Maturing a Nanobody Against EscA, One Candidate at a Time

The target is EscA from Pseudomonadota; the sequence shown may be a single domain of it. The binder is a nanobody, numbered sequentially along the chain shown. Every structure and every outcome below is computed, not measured, and may be mistaken.

Target sequence: MTEQDDLATLHGFFNQGGTLQALMNIAPDDLDHVYSYACQLFDAEDYAGAKRFYLLLTRLSHWQYEYWLSLGLCCQRLEEHEQAVSCFGQAGLLRLDDPQPAYLAGLSYRQIGQTALAAKAFSAALKWCAARPQHQAIKEEILRQLTPLTEETHP
Starting design: QVQLVESGGRLVQTGGSLRLSCAASGDISDIFIMGWFRQAPGKEREFVAAIFLFNGSQYYADSVAGRFTISRDNAKNTVALQMNSLKPEDTAIYYCAALDLDDAEELDIYWGQGTQVTVSS

This is the structural model for those sequences.
């Protein structure tokens, strides 16, 4: 057996947009149960335990917005902000007009001292809010975060 | 660092039965899925069966559904594949697989060395 044969087989399937869930016929209900369990661990503040199940979910079904968002939130609670912004980047690609991933990435960038990147992330989140009423609460929070960052860079 | 050891592959007649076994050892605490893939000469490796260790759910490729049964024995991280009503089309090298999160928190697929199953007409 060679690892090159294994890699070629799996790469062909994934290049067509397939997932491990689909390759192995894993039932969607079983992933829902794993997700529910991970959320119970998260609610109990077992973030390391929750993280392992959210990681599994993103690898089994990498097109699911909720899995990436939850993994990123878990990473934030663990103070793993570089991984958190990567997760929020993936979530944002799956819902392009959602302000939430960019807002959360901004919070993580701020926590690691990346002020310019935080401002960019908050500005992107603000753009996705537009004038939509369903985003009013997050829009107000984005503005609270963004305003001091832009004022600090102007005389 | 998961090691997988398969056993049970041999020559059998069409219509016969065969039981494959796979034992996982090493750093096995984070294995989430164990299963079987197979590769016939000149063909791509294909999924056969898996067991989801979270809840014991079993999954099968359409080509083997109803004929093959994957099970987990009392020994932790040991799985078996009961193959009934074997056909010449089932001739292949059968590989045990385990999906595990490693220390870098990445999902890794570990493979056994394979066991040959040959179904004669």
């Amino acid at each position: 057996m060679t690892e090159q044969d294994d890699l070629a087989t799996l790469h062909g399937f994934f290049n067509q947009g397939g997932t491990l869930q689909a390759l192995m016929n894993i039932a969607p209900d079983d992933l829902d149960h794993v997700y529910s369990y991970a959320c119970q661990l998260f609610d109990a503040e077992d973030y390391a335990g929750a993280k392992r199940f959210y990681l599994l979910l993103t690898r089994l079904s990498h097109w699911q917005y909720e899995y990436w968002l939850s993994l990123g939130l878990c990473c934030q609670r663990l103070e793993e902000h570089e991984q958190a912004v990567s997760c929020f980047g993936q979530a944002g690609l799956l819902r392009l007009d959602d302000p939430q991933p960019a807002y959360l990435a901004g919070l993580s960038y701020r926590q690691i001292g990346q002020t310019a990147l935080a401002a960019k992330a908050f500005s992107a989140a603000l753009k996705w809010c537009a004038a939509r009423p369903q985003h009013q609460a997050i829009k107000e929070e984005i503005l609270r975060q963004l305003t001091p960052l832009t004022e600090e860079t102007h005389p | 660092q998961v090691q997988l050891v398969e056993s049970g592959g041999r020559l059998v007649q069409t219509g016969g039965s065969l039981r494959l076994s796979c034992a996982a050892s090493g750093d096995i605490s984070d294995i989430f899925i164990m299963g079987w893939f197979r590769q016939a000469p000149g063909k791509e490796r294909e999924f056969v069966a898996a067991i989801f260790l979270f809840n014991g759910s079993q999954y099968y490729a359409d080509s083997v559904a109803g004929r093959f049964t994957i099970s987990r024995d009392n020994a932790k991280n040991t799985v078996a594949l009961q193959m009934n009503s074997l056909k010449p089309e089932d001739t292949a090298i059968y590989y045990c697989a385990a999906l595990d999160l490693d220390d870098a928190e990445e999902l890794d697929i570990y493979w056994g060395q394979g066991t040959q199953v040959t179904v004669s007409s």

The starting design sits on a mostly helical surface that mixes greasy and charged patches. From its first binding loop (CDR1), Asp30 forms a salt bridge with the target's Arg52, while Phe32 and Ile33 cover nonpolar target side chains. In CDR2, Phe52 and Phe54 lie against the target's Val34, and Tyr59 reaches the target's Asp30. In CDR3, Leu101 rests on the target's Arg52 and Leu55, and Glu105 pairs with the target's Lys51. This design is the first parent sequence. Each candidate mutates the current parent and replaces it only if predicted to bind better.

1. The first candidate carries D30N, F54A and A104N. In the parent sequence, Asp30 pairs with the target's Arg52, Phe54 packs against target residues His33, Val34, Tyr37 and Phe53, and Ala104 has no lasting contact. The candidate is predicted to bind far worse, so the parent stays. The model offers no reliable placement for it, and hence no new contacts to read. A likely reason is that Asn cannot replace a charge pair, nor Ala the bulk of a phenyl ring.

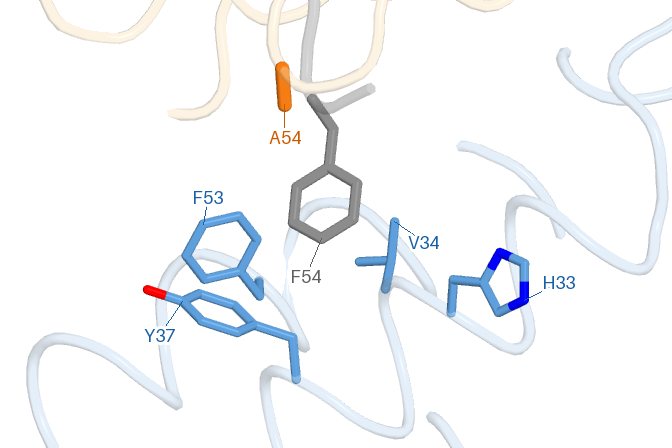
F54A, with the old side chain in gray, the new one in orange and target residues His33, Val34, Tyr37 and Phe53 in blue, laid onto the parent's pose. Each close-up shows one of several predicted models, with close polar atoms joined by dashes; the description keeps to bonds found in a majority of the models.

2. Next come D30R, Y59H and L101I. Asp30 still pairs with the target's Arg52; Tyr59 packs on target residues Asn25, Ile26 and Ala27 and hydrogen-bonds to Asp30; Leu101 packs on Arg52 and Leu55. This candidate is a better predicted binder and becomes the parent sequence. Arg30 now lies against the target's Arg52 despite the like charge, His59 touches the target's Ile26 and Asp30, and Ile101 adds a backbone hydrogen bond to Arg52. The contacts don't show which mutation helps, and the repulsion at position 30 makes the gain harder to explain.

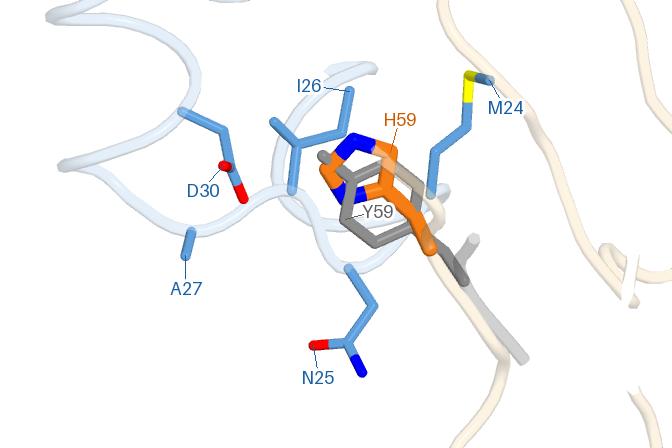
Y59H beside target residues Met24, Asn25, Ile26, Ala27 and Asp30.

3. On that parent, F52W, H59Y and I101L are combined. Phe52 packs on the target's Ile26 and Val34, His59 on its Ile26 and Asp30, and Ile101 on its Leu55 and Leu56. Predicted binding turns out far worse, and the parent is unchanged. Trp52 actually reaches more nonpolar surface, adding the target's Leu56 and Leu60, and Tyr59 hydrogen-bonds to the target's Asp30. Leu101 keeps only Leu55, however, and Ile33 lets go of the target's Leu60. These modest losses don't fully explain so large a drop.

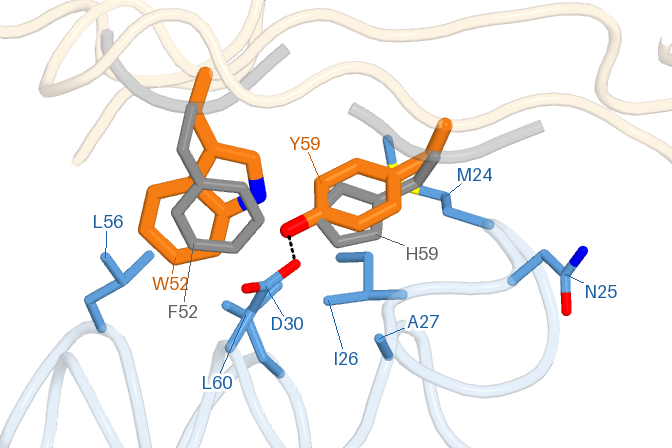
F52W and H59Y near target residues Met24, Asn25, Ile26, Ala27, Asp30, Leu56 and Leu60.

4. This candidate has F32I, D108R and Y110F. Phe32 covers the target's Arg52, Phe53 and Leu56; Asp108 lies near the target's Glu3, an unfavorable like charge, and Tyr110 also packs there. The candidate is predicted to bind far worse and is set aside. Ile32 still touches the target's Arg52 and Leu56 but not Phe53, Arg108 finds no lasting partner, and Phe110 only grazes Glu3. Replacing an aromatic ring with a smaller, branched side chain probably costs contact at position 32, though the three mutations can't be separated.

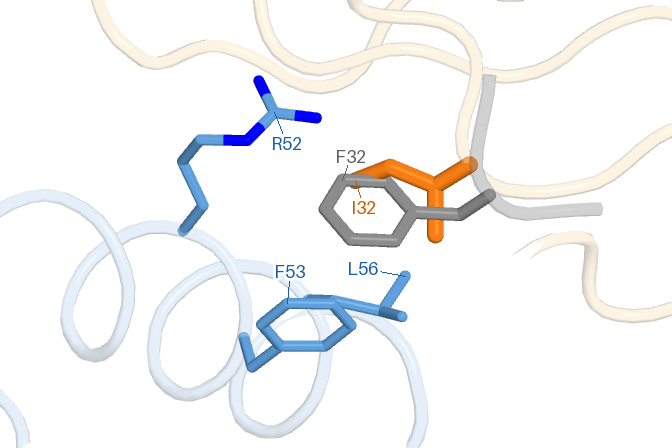
F32I beside target residues Arg52, Phe53 and Leu56.

5. R30W, F32I and F52Y come together here. In the parent sequence, Arg30 lies along the target's Arg52, Phe32 covers Arg52, Phe53 and Leu56, and Phe52 packs on Ile26 and Val34. It is a far poorer predicted binder, and the parent stands. With no dependable pose, the new contacts are unknown. Changing three neighboring contact residues at once may unsettle the whole surface, but no single one can be blamed.

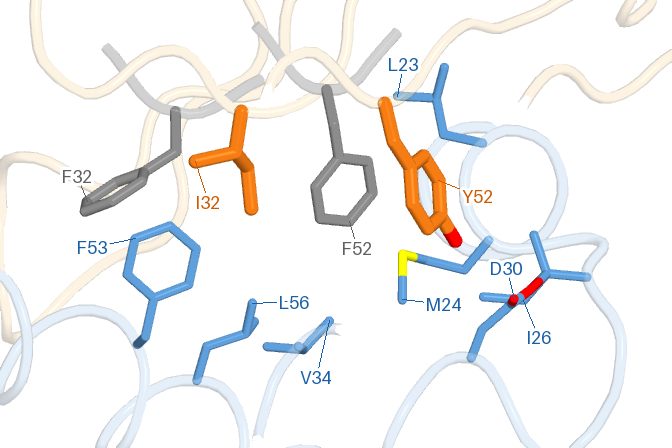
F32I and F52Y near target residues Leu23, Met24, Asp30, Ile26, Val34, Phe53 and Leu56.

6. Two CDR2 rings each gain a hydroxyl: F52Y and F54Y. Phe52 packs on the target's Ile26 and Val34, and Phe54 on its Val34, Tyr37 and Phe53. The prediction barely moves: the candidate ranks about level with the parent, which is kept. The binder shifts on the target. Tyr52 now packs on the target's Asp30 and Val34, while Tyr54 keeps its three partners and adds a side-chain hydrogen bond to the backbone of Val34. Contacts gained and lost elsewhere seem roughly to cancel, which fits a change that preserves both rings.

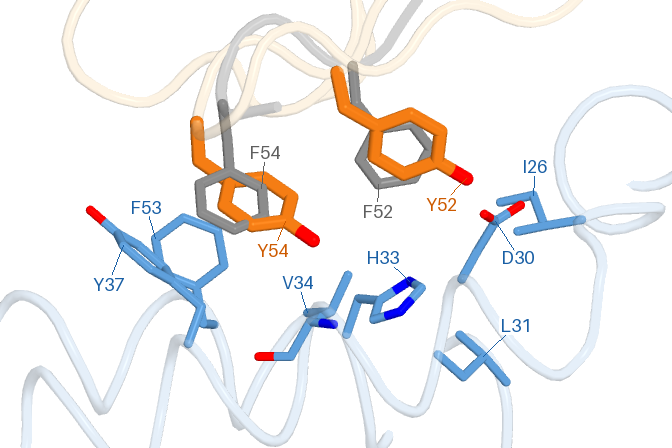
F52Y and F54Y near target residues Ile26, Asp30, Leu31, His33, Val34, Tyr37 and Phe53.

7. S29E is paired with F54A. Ser29 has no lasting contact with the target, whereas Phe54 packs on the target's Val34, Tyr37 and Phe53. This pair is predicted to bind far worse, and the parent remains. No trustworthy pose emerges. Since Ser29 contributes little directly, the missing ring at position 54 is the likelier cause, although the added negative charge of Glu29 can't be ruled out.

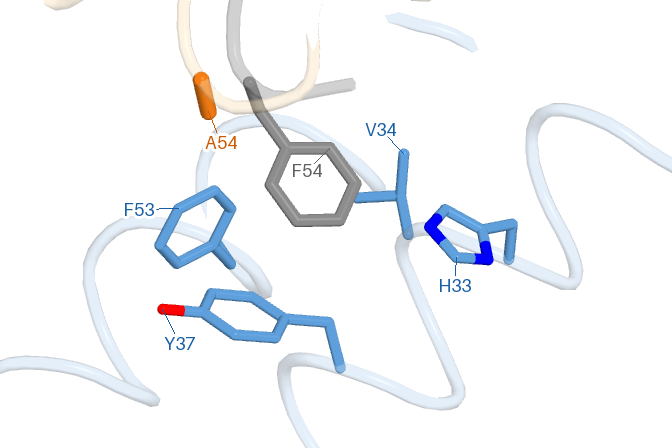
F54A beside target residues His33, Val34, Tyr37 and Phe53.

8. The mutations are F32K, F54S and S57A. Phe32 covers the target's Arg52, Phe53 and Leu56, Phe54 packs on its Val34, Tyr37 and Phe53, and Ser57 makes only a glancing contact with its Asp30. The candidate is a much poorer predicted binder and goes no further. Its placement is too uncertain to give new contacts. Two aromatic side chains give way to polar ones, and Lys32 would bring positive charge close to the target's Arg52, which probably hurts.

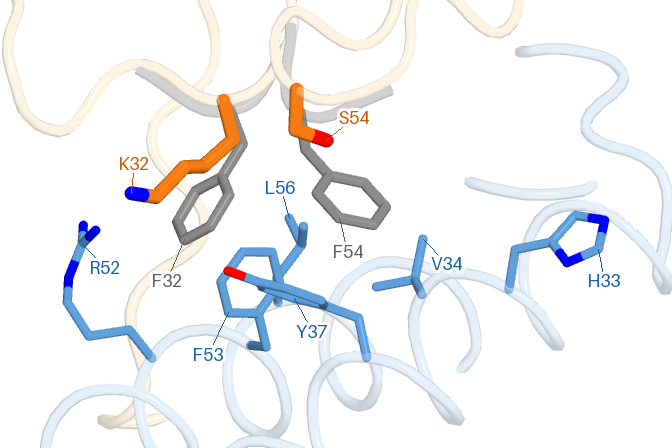
F32K and F54S near target residues His33, Val34, Tyr37, Arg52, Phe53 and Leu56, laid onto the parent's pose.

9. F52W and I101L appear again, this time with His59 left in place. Phe52 packs on the target's Ile26 and Val34; Ile101 packs on its Leu55 and Leu56 and holds a backbone hydrogen bond to its Arg52. This candidate is predicted to bind far better and becomes the parent sequence. Trp52 packs on the target's Ile26, Asp30, Val34 and Leu56 and hydrogen-bonds to Asp30, while Leu101 packs on Arg52 and Leu55. Trp's large ring, able to pack and hydrogen-bond at once, plausibly helps, but the pair isn't separated. Candidate 3 differs from this one only by H59Y, so in this setting Tyr59 is what spoils the prediction.

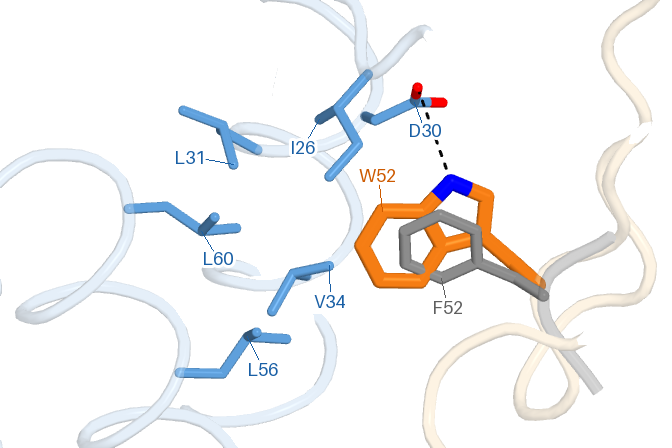
F52W beside target residues Ile26, Asp30, Leu31, Val34, Leu56 and Leu60.

10. R30K, F32Y and L101Y are made on the new parent. Arg30 holds a backbone hydrogen bond to the target's Arg52, Phe32 covers Arg52, Phe53 and Leu56, and Leu101 packs on Arg52 and Leu55. The candidate is predicted to bind worse, so the parent is retained. Lys30 keeps the backbone bond, and Tyr32 and Tyr101 each add a side-chain hydrogen bond to the target's backbone. Yet Asp100 loses its salt bridge with the target's Arg52, and Glu105 its salt bridge with Lys51. Those lost charge pairs may outweigh the new bonds; the bulkier Tyr101 could be disturbing its own loop.

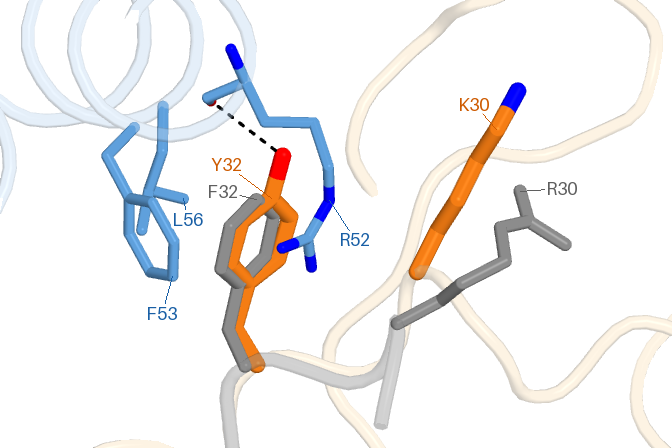
R30K and F32Y near target residues Arg52, Phe53 and Leu56.

11. R30Y and F54P follow. Arg30 makes its backbone bond to the target's Arg52, and Phe54 packs on the target's His33, Val34, Tyr37 and Phe53. Predicted binding is far worse, and the parent holds. The modelled pose can't be relied on. Pro lacks an aromatic ring and stiffens the backbone, so it is a doubtful substitute for Phe54, though R30Y may share the blame.

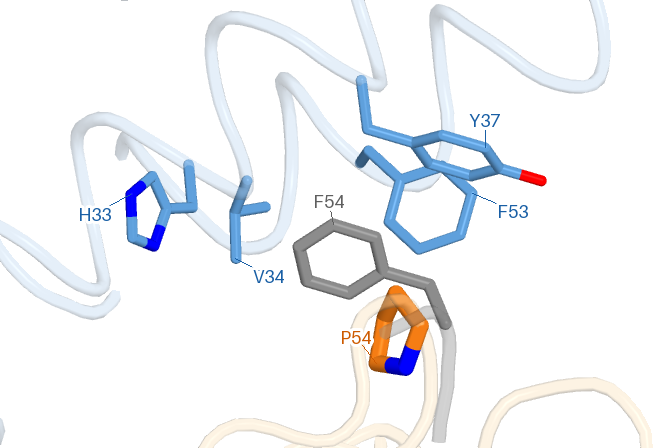
F54P beside target residues His33, Val34, Tyr37 and Phe53.

12. This candidate combines I33S, F54W and L101T. Ile33 packs on the target's Met24 and Ile26, Phe54 on its His33, Val34, Tyr37 and Phe53, and Leu101 on its Arg52 and Leu55. It is a far poorer predicted binder and isn't carried forward. No clear pose survives. Ser and Thr are smaller and more polar than the residues they replace, which likely weakens greasy contacts; whether Trp54 also does harm can't be told.

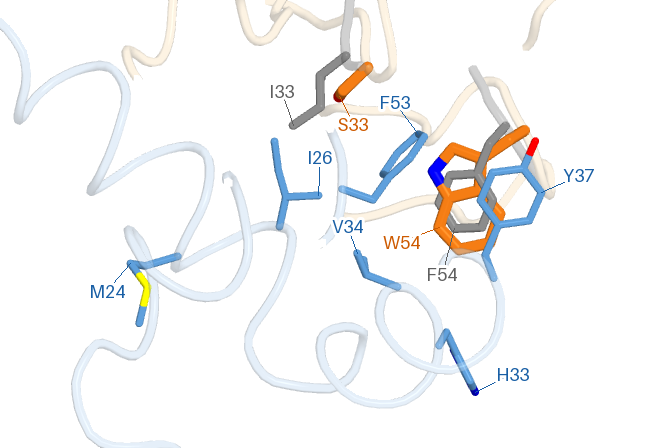
I33S and F54W near target residues Met24, Ile26, His33, Val34, Tyr37 and Phe53.

13. F54Q, E106P and L107N are tried together. Phe54 packs on the same four target residues as before, Glu106 forms a salt bridge with the target's Arg59, and Leu107 packs on its Leu20, Leu56, Arg59 and Leu60. The candidate is predicted to bind far worse, leaving the parent in place. The model can't settle on a placement. The mutations remove a ring, a charge and a nonpolar side chain, and each loss is a plausible contributor.

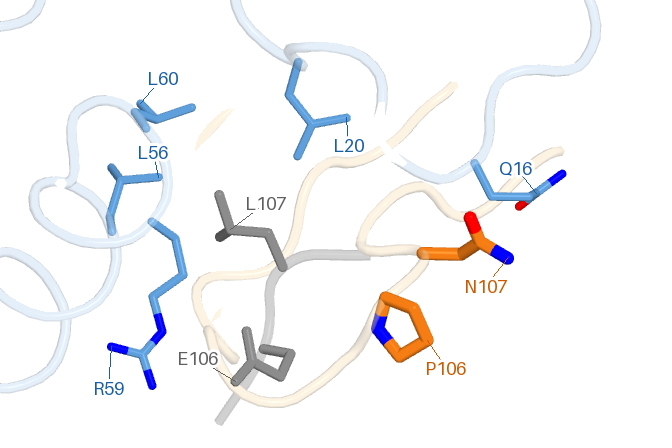
E106P and L107N near target residues Gln16, Leu20, Leu56, Arg59 and Leu60, laid onto the parent's pose.

14. Here the mutations are R30N, H59Y and D108E. Arg30 has its backbone bond to the target's Arg52, His59 packs on and hydrogen-bonds to the target's Asp30, and Asp108 has no lasting contact. It is a poorer predicted binder than the parent, which is kept. Asn30 bonds well to the target's Arg52, and Tyr59 still bonds to its Asp30 and adds Ile26, but Trp52 loses all contact with that Asp30. The larger Tyr59 may be displacing Trp52, which would also fit candidate 3.

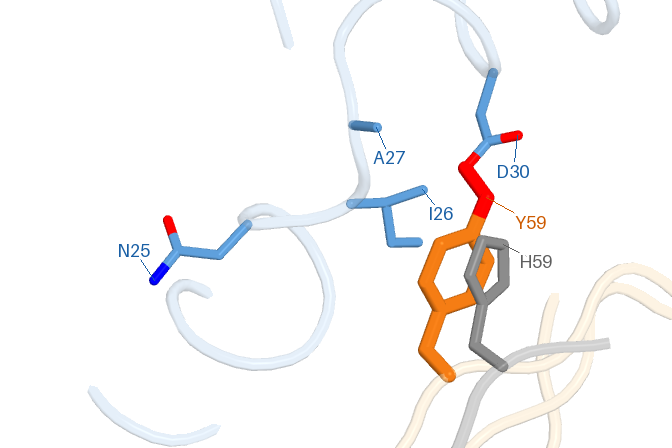
H59Y beside target residues Asn25, Ile26, Ala27 and Asp30.

15. L99N and E105Y change CDR3. Leu99 packs on the target's Leu20; Glu105 forms a salt bridge with its Lys51, packs on Leu55, and hydrogen-bonds to Gln83 and, through its backbone, to Arg59. The candidate is predicted to bind far worse, so the parent stays. Asn99 makes only faint contact with the target's Leu20 and Leu56. Tyr105 keeps Leu55 and the backbone bond but not Lys51 or Gln83, and the salt bridges from Asp100 and Glu106 vanish too. Losing negative charge opposite a basic patch is the likely problem, with L99N possibly adding to it.

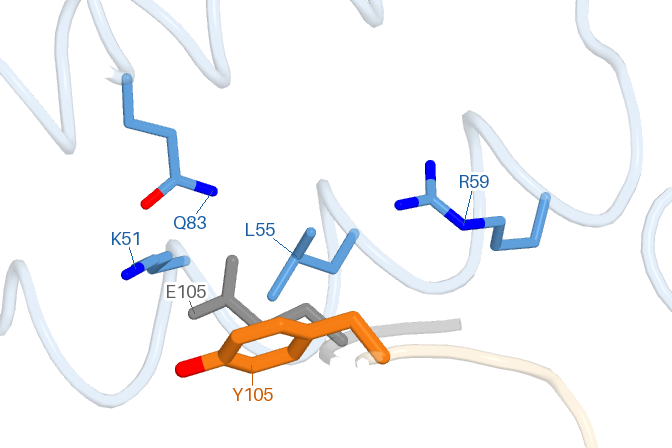
E105Y beside target residues Lys51, Leu55, Arg59 and Gln83.

The overall best is therefore candidate 9, predicted to bind far better than the starting design. It differs from the start by D30R, F52W and Y59H; position 101 is Leu again.

Final design: QVQLVESGGRLVQTGGSLRLSCAASGDISRIFIMGWFRQAPGKEREFVAAIWLFNGSQHYADSVAGRFTISRDNAKNTVALQMNSLKPEDTAIYYCAALDLDDAEELDIYWGQGTQVTVSS

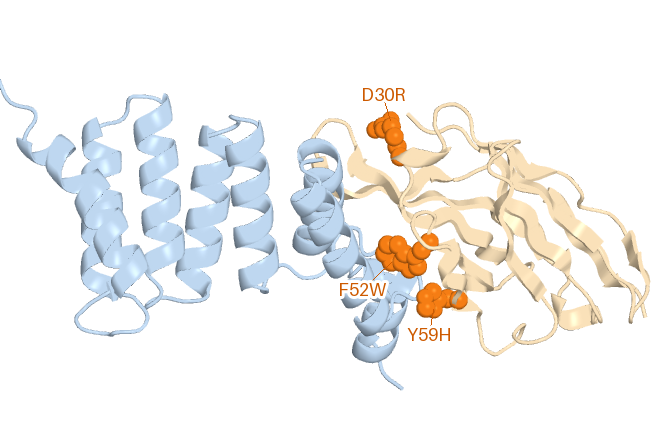
The whole final complex, with the target in pale blue, the binder in pale orange and the side chains that differ from the start as orange spheres.

What does this target want from a binder? The predictions favor aromatic side chains in CDR1 and CDR2. At position 54, Phe suits the pocket formed by the target's His33, Val34, Tyr37 and Phe53. Tyr is tolerated alongside F52Y, while every candidate with Ala, Ser, Pro or Gln there fares far worse. Trp54 remains an open question. Phe also looks best at 32, though its replacements always came with other mutations.

Position 52 favors Trp, which bridges nonpolar surface and the target's Asp30, provided that position 59 is His: Tyr59 is the one change isolated as harmful beside Trp52. Arg at 30 belongs to the best design despite facing the target's Arg52, but its own effect is never isolated.

In CDR3, the predictions favor acids at 100, 105 and 106, facing the target's Arg52, Lys51 and Arg59, and nonpolar side chains at 99, 101 and 107. Avoid trading those acids for neutral residues, or those greasy contacts for small polar ones. Most of these lessons rest on combined mutations, so single changes would be the natural next test.